Mutating a nanobody against Hydra ribonuclease P protein subunit p14-like

Target, ribonuclease P protein subunit p14-like from Hydra vulgaris: MGKKKNVDNSITLLVHLELEDATQLTQFEYECAILSALESLHGQIGSAINFDIESYDQSFAKLTLNKSDMIKFWSALSLYGYYEGKRCAFRVAYDCQKINH

Starting nanobody, numbered sequentially along the chain: QVQLVESGGGLVQAGGSLRLSCAASGFTFPILQMRWYRQAPGKEREWVAAILWDSGRTYYADSVKGRFTISRDNAKNTVYLQMNSLKPEDTAVYYCNVLSAGEGLDLEDYWGQGTQVTVSA

The two are predicted to dock like this:
């Protein structure tokens, strides 16, 4: 069976996680931090949001997710301030021209 | 054309110091991070230190914490590695690595050719 045109239904984000003590996370730990942020703000609805980590390199990840989830996803990451007792900050960009803001 | 030029390697006695430099040019997409890796003979390449290009926040492998300092000069697109209290175990080829955002937000990394550091007992 053919698939629908999905390009207009997805969004690609560059996500950076900065920790206060400069700890480097494995990709698994990084994904767990994202899931914790989603669950923290939105509960089970947040943890049900699907996203794919397409590549990961030392706290930078290229992600894809459904556009319909973008507001929930971005807001949860932006509001998440602590990971395992350490202050943290997620930074999210959707455009190479805006990475340095 | 992207170029990474490392310099500053050499032979030094244990306890001594060296300063490595890596100058980057030719990038058309934003630089996200600059890093140092090293590879000793017969071993896998290992990460040593990194600096976030925008914020300047630094990261270090446990084996070099307190002895090595990474720093940058954004105007020159140059990263430095100050290596103090050198040990024979630090003997390796040191590689500069740049993480850049690419087209479609792809993560792309670029490698220099390396500079030899030899620490004699």
């Amino acid at each position: 069976m053919g698939k629908k045109k999905n390009v207009d239904n997805s969004i690609t984000l560059l996500v950076h996680l900065e920790l206060e003590d400069a700890t480097q996370l494995t990709q698994f730990e990084y994904e767990c931090a994202i899931l914790s942020a989603l669950e923290s703000l939105h509960g089970q609805i947040g943890s049900a949001i699907n996203f794919d980590i397409e590549s990961y390199d030392q706290s930078f990840a290229k992600l894809t997710l459904n556009k319909s989830d973008m507001i929930k996803f971005w807001s949860a990451l932006s509001l998440y301030g602590y990971y395992e007792g350490k202050r943290c900050a997620f930074r999210v960009a959707y455009d190479c021209q805006k990475i340095n803001h | 054309q992207v170029q990474l030029v490392e310099s500053g390697g050499g032979l030094v006695q244990a306890g001594g110091s060296l300063r490595l430099s890596c100058a980057a040019s030719g990038f058309t997409f934003p630089i996200l991070q600059m890093r140092w890796y090293r590879q000793a003979p017969g071993k896998e390449r290992e990460w040593v230190a990194a600096i976030l290009w925008d914020s300047g926040r630094t990261y270090y492998a446990d084996s070099v914490k307190g002895r090595f300092t990474i720093s940058r000069d954004n105007a020159k697109n140059t990263v430095y590695l100050q290596m103090n209290s050198l040990k024979p175990e630090d003997t390796a080829v040191y590689y500069c690595n740049v993480l850049s955002a690419g087209e479609g937000l792809d993560l792309e990394d670029y490698w220099g050719q390396g500079t030899q550091v030899t620490v004699s007992a």

Every structure here is computed, and every binding outcome is a prediction drawn from a modelled interface, not a measurement.

1. Ser55, in the nanobody's CDR2, only grazes the target's Glu18. What does p.Ser55Arg do to binding? Predicted affinity decreases, so the starting design remains the parent sequence. The model cannot place the variant with confidence. An arginine near a glutamate may look attractive, but a long side chain also needs room and a suitable angle, which this position may not offer.

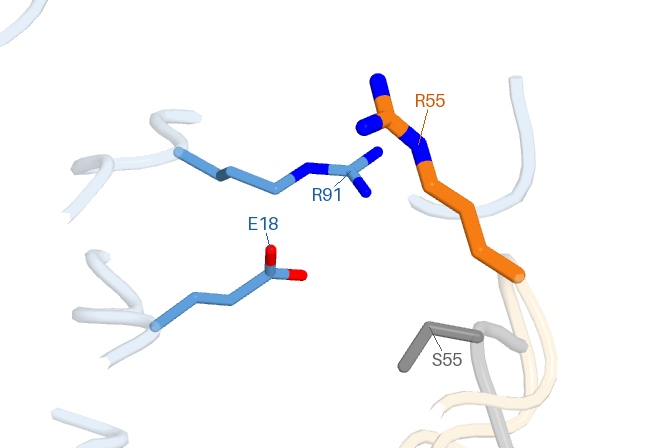
Close-up of p.Ser55Arg with target Glu18 and Arg91, showing the old side chain in gray, the new one in orange and target residues in blue. Here and below, any dashes link polar atoms that lie close in one sampled model; the discussion ignores those that don't recur across predictions.

2. The nanobody's Arg57, also in CDR2, lies against target Glu18 and Glu20, forms a salt bridge with Glu18 and hydrogen-bonds to the backbone of Leu19 and Glu20. How does p.Arg57Pro fare? Predicted binding is weaker, and the mutation is dropped. Proline makes no lasting target contact, and the nanobody's Leu105 loses touch with target Leu13. Proline probably lacks the reach and hydrogen-bond donors this acidic stretch calls for.

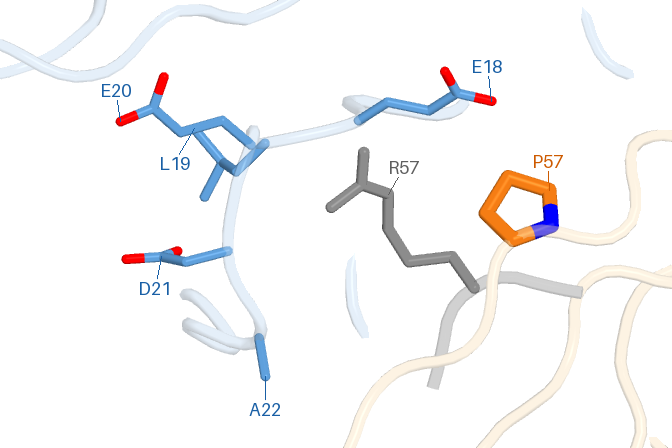
The p.Arg57Pro site beside target residues Glu18 through Ala22.

3. Nanobody Arg35, assigned here to CDR1, forms a salt bridge with target Asp57 and rests against Gln58. What follows from p.Arg35Leu? The variant is expected to be a much weaker binder and is set aside. No reliable pose emerges. Leucine can neither pair with the aspartate's charge nor hydrogen-bond to the glutamine, which likely explains the loss.

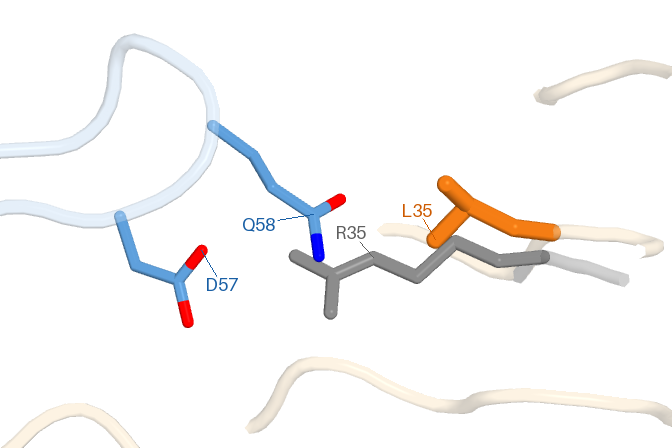
Close-up of p.Arg35Leu with target Asp57 and Gln58.

4. With Arg35 again facing target Asp57 and Gln58, how does p.Arg35Val compare with the parent sequence? Predicted affinity falls sharply, and arginine stays. The binding arrangement is uncertain. Valine is nonpolar like leucine and shorter still, so it presumably leaves both target side chains without their partner.

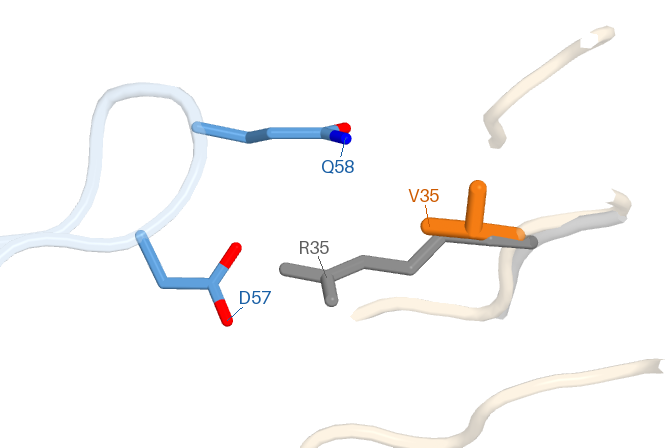
The p.Arg35Val variant laid onto the parent's pose, near target Asp57 and Gln58.

5. Back at the nanobody's Arg57, which engages target Glu18, Leu19 and Glu20, what is the effect of p.Arg57Val? The variant is far less likely to bind, by the model, and is discarded. It settles into no trustworthy pose. A short hydrocarbon side chain seems a poor match for carboxylates and backbone carbonyls, though the contacts do not explain why valine does worse than proline.

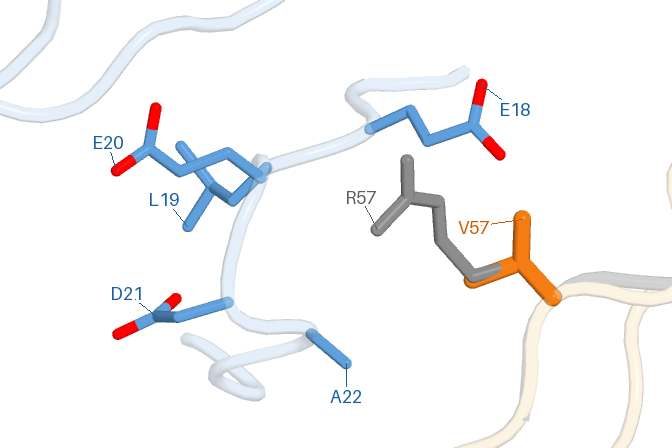
Target Glu18 through Ala22 with p.Arg57Val overlaid on the parent's pose.

6. Leu107, in the nanobody's CDR3, nestles against target Ser55, Tyr56, Phe60 and Ala61. What happens with p.Leu107Tyr? Predicted binding is much weaker, so leucine is retained. The model finds no convincing placement. The leucine sits against a fairly rigid strand surface, where a longer, stiffer aromatic side chain may not fit.

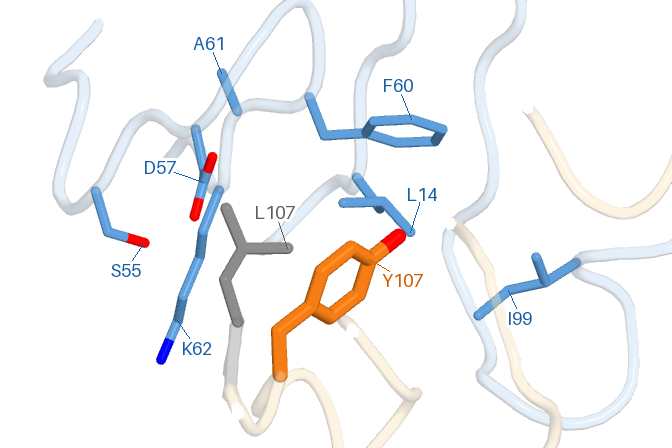
The p.Leu107Tyr variant on the parent's pose, with target residues including Leu14, Ser55, Phe60 and Lys62.

7. Nanobody Arg57 offers both packing and polar bonds to the target's Glu18 to Glu20 stretch. How does p.Arg57Phe perform? Predicted affinity decreases, and the parent sequence stands. The variant's pose is unresolved. Phenylalanine supplies bulk without charge or hydrogen-bond donors, suggesting that size alone does not satisfy this site.

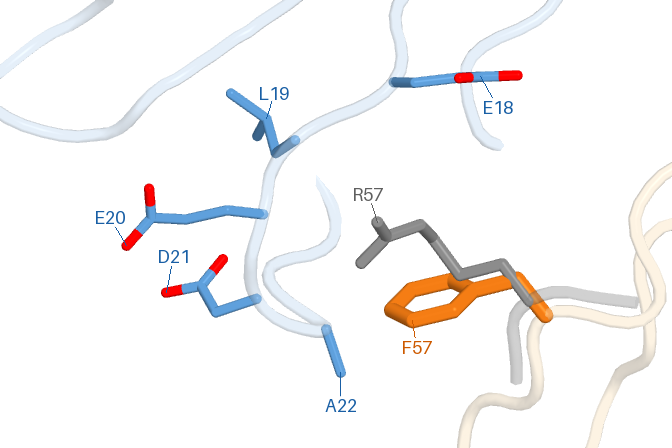
Close-up of p.Arg57Phe facing target Glu18 through Ala22.

8. What does p.Arg35Ile do at the nanobody position that pairs with target Asp57 and touches Gln58? Predicted affinity drops steeply, and the mutation is not kept. Again there is no dependable pose. Leucine, valine and isoleucine differ in shape yet fare alike, pointing to the missing polar, charged group as the common cause.

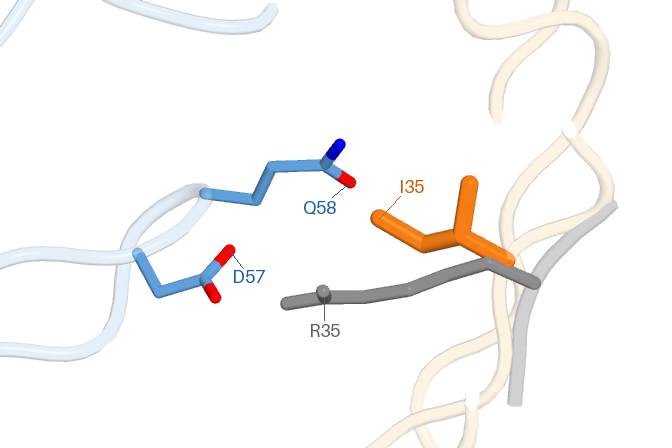
Target Asp57 and Gln58 with p.Arg35Ile superimposed on the parent's pose.

9. The nanobody's Leu105, in CDR3, sits among target Thr12, Leu13, Leu14, Tyr94 and Cys96. What comes of p.Leu105Ser? The variant is expected to be a far weaker binder and is abandoned. Its position on the target cannot be pinned down. A small polar serine would leave this largely hydrophobic patch uncovered, so the leucine is probably an anchor.

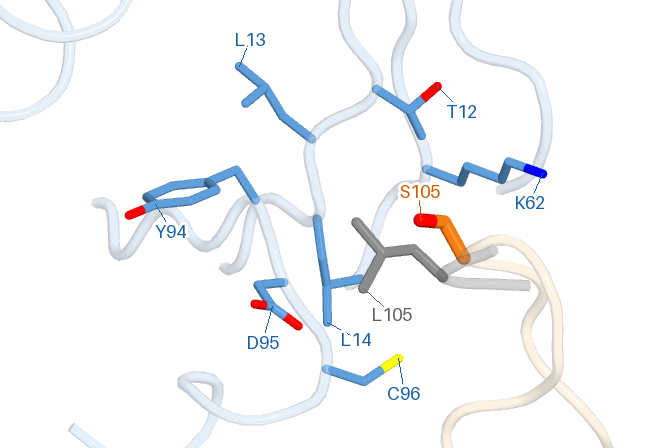
The p.Leu105Ser variant on the parent's pose, amid target residues including Thr12, Leu13, Leu14, Tyr94 and Cys96.

10. Gly102, in the same nanobody loop, just brushes target Cys96. How does p.Gly102Tyr turn out? Predicted binding is much weaker, and glycine remains. The model yields no credible complex. So light a contact does not explain the result. Tyrosine may crowd the interface, or the loop may need a backbone conformation that only glycine adopts easily.

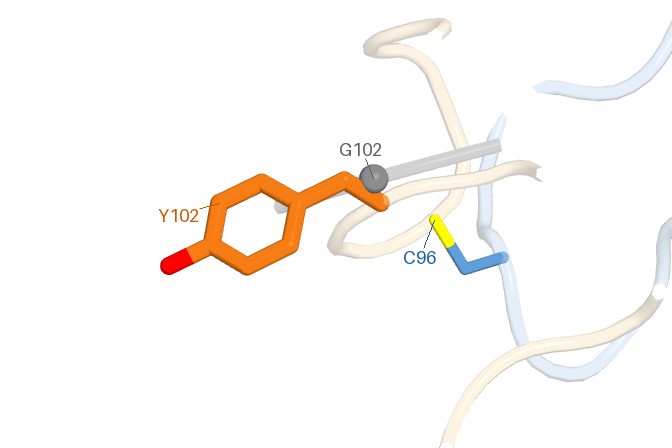
Target Cys96 with p.Gly102Tyr laid onto the parent's pose.

11. Gln33, in the nanobody's CDR1, makes only glancing contact with target Gln58 and Phe60. What does p.Gln33Met bring? Predicted affinity rises, and this variant becomes the parent sequence. Methionine fits against both residues, its flexible, nonpolar side chain probably suiting the phenyl ring better than an amide does. Nearby, the nanobody's Arg35 gains a hydrogen bond to target Gln58 while Tyr37 loses one, and its Leu107 slips away from target Ala61.

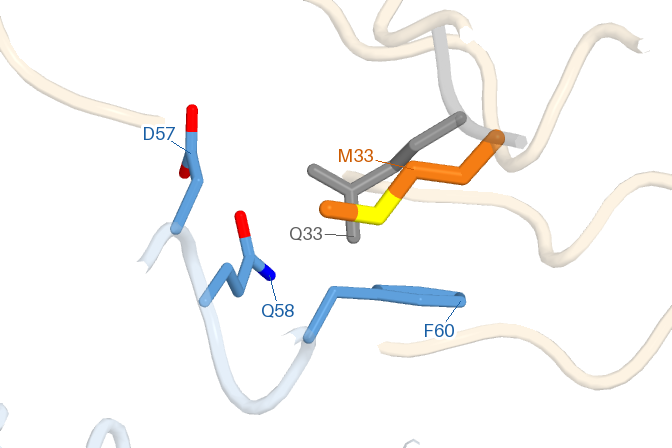
Close-up of p.Gln33Met with target Asp57, Gln58 and Phe60.

12. In this parent sequence, nanobody Phe29 touches target Ile99, Arg35 bonds to target Asp57 and Gln58, and the backbone of Gly104 hydrogen-bonds to target Lys62. What is the result of p.Phe29Leu + p.Arg35Leu + p.Gly104Val? The variant is much less likely to bind, by the model, and none of these mutations is adopted. No firm pose is found. Since p.Arg35Leu was very costly alone, it could suffice here, leaving the other mutations' effects unknown.

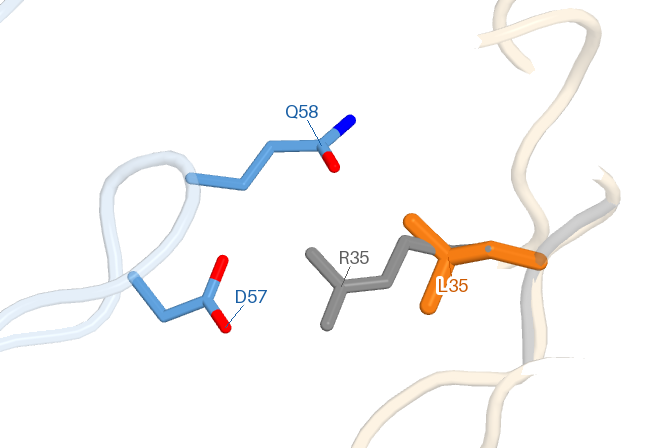
The p.Arg35Leu site on the parent's pose, beside target Asp57 and Gln58.

13. Nanobody Met33 contacts target Gln58 and Phe60, its Leu99 contacts target Asp57 and Phe60, and its Leu107 contacts target Leu14, Ser55, Tyr56 and Phe60. How does p.Met33Asp + p.Leu99Phe + p.Leu107Met fare? Predicted affinity falls a long way, so the parent sequence is unchanged. The pose becomes uncertain. All these mutations alter the packing around Phe60, and one adds negative charge near target Asp57, but their effects cannot be separated.

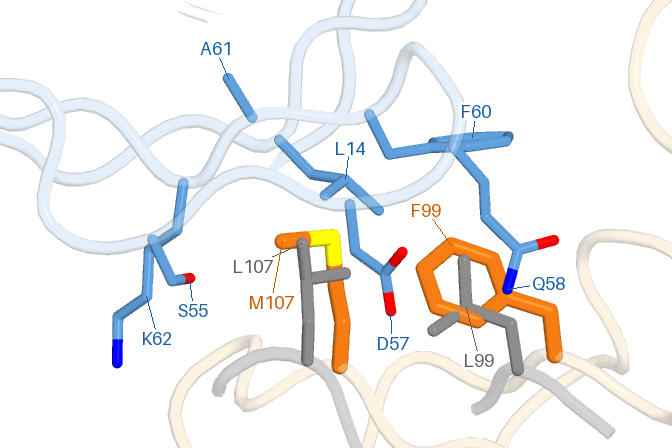
Close-up of p.Leu107Met and p.Leu99Phe with target residues including Leu14, Asp57 and Phe60.

14. The nanobody's Arg35 holds a salt bridge to target Asp57 and a hydrogen bond to Gln58. What does p.Arg35Lys do? Predicted binding is weaker, and arginine is kept. Lysine touches and hydrogen-bonds to Gln58 but makes no salt bridge. The loss is milder than with the nonpolar replacements, yet charge alone appears insufficient: arginine's longer reach and broad guanidinium group probably let it serve both partners.

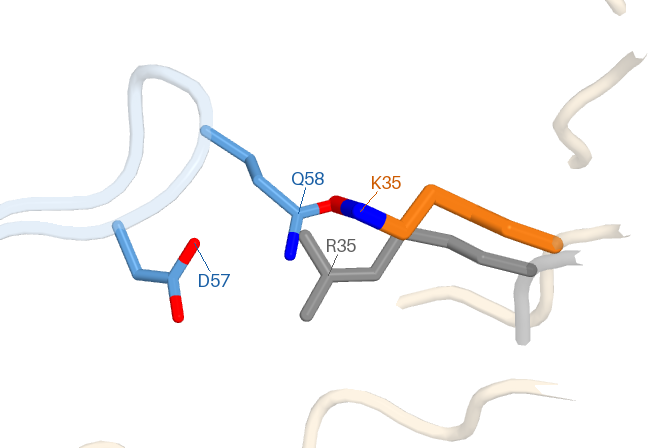
Close-up of p.Arg35Lys beside target Asp57 and Gln58.

15. Asp109, in the nanobody's CDR3, lies close to the target's likewise negative Asp57. What is the effect of p.Asp109Arg? The variant is expected to be a stronger binder and takes over as the parent sequence, with Met33 retained. Arg109 lies along Asp57 and forms a salt bridge with it. Turning repulsion into attraction likely outweighs the contacts lost between nanobody Leu32 and target Tyr94, and between nanobody Leu105 and target Asp95.

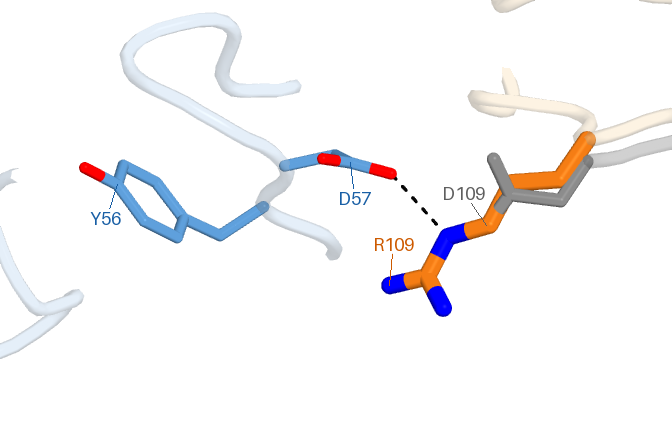
The p.Asp109Arg site with target Tyr56 and Asp57.

16. Leu32, in the nanobody's CDR1, leans on target Phe60. How does p.Leu32Ile compare? Predicted affinity decreases greatly, and leucine stays. Isoleucine touches both Phe60 and Leu14, but nanobody Trp47 and Leu52 lose contact with target Ala22 and His16 respectively, and nanobody Tyr59 loses its hydrogen bond to the target's Leu19 backbone. Branching closer to the backbone may shift the whole nanobody, trading a local gain for losses elsewhere.

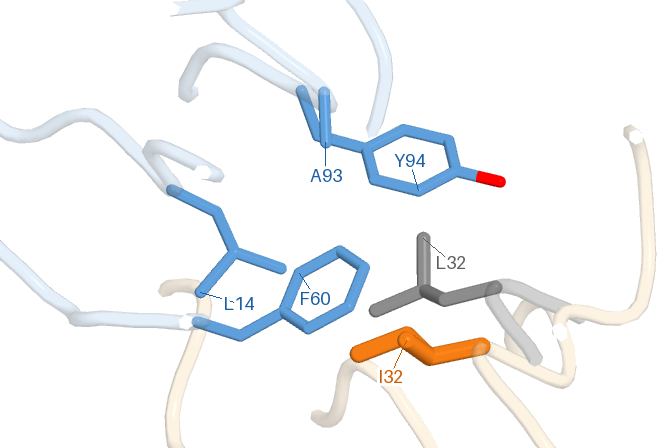
Close-up of p.Leu32Ile with target Leu14, Phe60, Ala93 and Tyr94.

17. Nanobody Leu107 now contacts target Leu14, Ser55, Tyr56, Phe60 and Ala61. What follows from p.Leu107Trp? By the model, the variant is far less likely to bind, and it is not carried forward. It has no well-defined pose. As with tyrosine, a large ring system probably overfills a space suited to leucine.

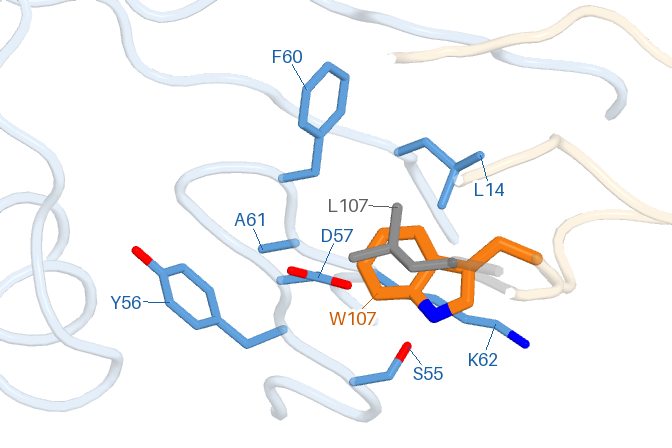
The p.Leu107Trp variant on the parent's pose, with target residues including Leu14, Ser55, Tyr56 and Phe60.

18. Nanobody Arg35 still bonds to target Asp57 and Gln58, with Arg109 also pairing with that aspartate. What happens with p.Arg35His? Predicted affinity falls, and the parent sequence is retained. Histidine keeps the Gln58 hydrogen bond but not the salt bridge. Nanobody Leu105 gains contact with target Leu14 and Lys62, while nanobody Met33 and Trp47 lose target Gln58 and Gln24 respectively. Like lysine, the shorter, mostly neutral histidine seems to do only part of arginine's job.

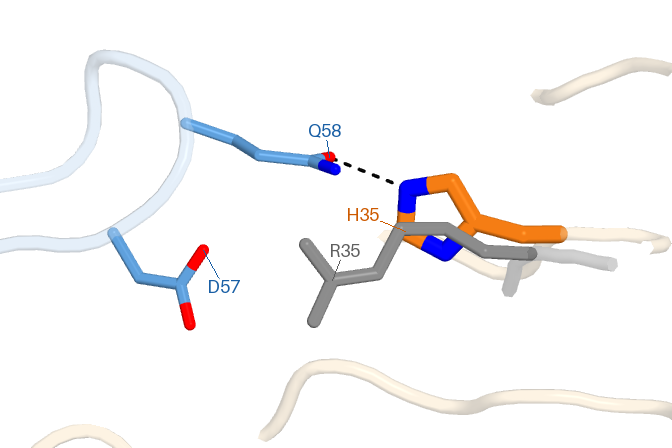
Close-up of p.Arg35His with target Asp57 and Gln58.

19. Nanobody Pro30 touches target Tyr94, its Arg57 lies against and salt-bridges target Glu18 while hydrogen-bonding to the Leu19 backbone, and its Ser100 has no persistent target contact. What does p.Pro30Gln + p.Arg57Lys + p.Ser100Arg do? Predicted affinity increases, and all of these mutations are kept. Gln30 meets target Cys96 and Ile99 and hydrogen-bonds through its backbone to Asn100. Lys57 lies against target Glu18 and Glu20 and bonds to the Glu20 backbone, without the salt bridge, while Arg100 makes no stable contact. Nanobody Ile31 and Asp54 gain hydrogen bonds to target Asn100, and Leu32 reaches target Ile99; nanobody Trp47 and Leu107 lose target Gln24 and Leu14 respectively. A closer grip near the target's C-terminus may explain the gain, but no single mutation can be credited.

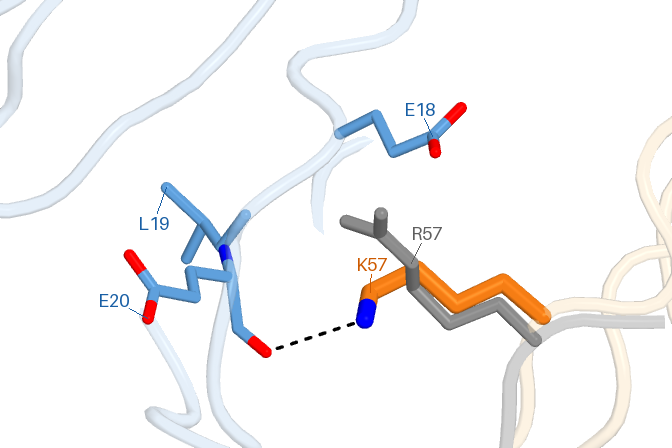
The p.Arg57Lys site with target Glu18, Leu19 and Glu20.

The best design is the one from trial 19, carrying p.Pro30Gln + p.Gln33Met + p.Arg57Lys + p.Ser100Arg + p.Asp109Arg. Its predicted binding is much stronger than the starting nanobody's, and its interface is modelled with confidence.

Its sequence is: QVQLVESGGGLVQAGGSLRLSCAASGFTFQILMMRWYRQAPGKEREWVAAILWDSGKTYYADSVKGRFTISRDNAKNTVYLQMNSLKPEDTAVYYCNVLRAGEGLDLERYWGQGTQVTVSA

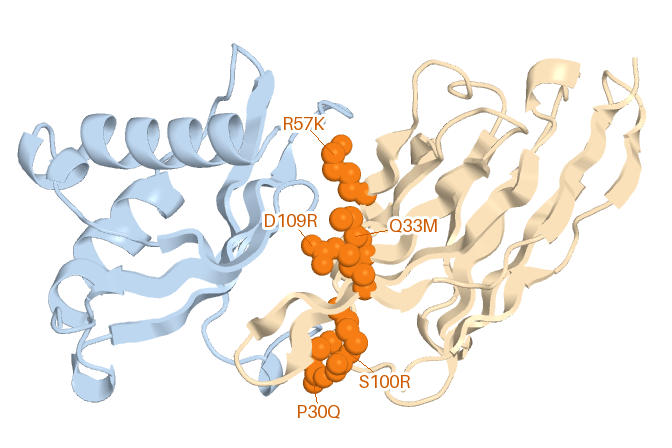
The whole final complex, with the target in pale blue, the nanobody in pale orange and side chains that differ from the start as orange spheres.

What does this target want from a binder? The predictions favor well-fitted nonpolar side chains around the target's Phe60 and Leu14, supplied by nanobody Leu32, Met33, Leu52, Leu99, Leu105 and Leu107. They also favor positive charge at target Asp57: arginine at nanobody position 35, where it also bonds to Gln58, and at position 109. For the target's acidic Glu18 to Glu20 stretch, they favor a long, basic side chain at position 57, either arginine or, as seen only alongside other mutations, lysine.

The best model also has nanobody Gly104 and Asp106 engaging target Lys62, and Gln30, Ile31 and Asp54 bonding to target Asn100, though no trial isolates these contributions.

The predictions disfavor nonpolar residues at nanobody positions 35 and 57, lysine or histidine at 35, and negative charge at 109. They also argue against aromatic rings at 107, serine at 105, isoleucine at 32, and bulky replacements such as arginine at 55 or tyrosine at 102, where the original residues hardly meet the target.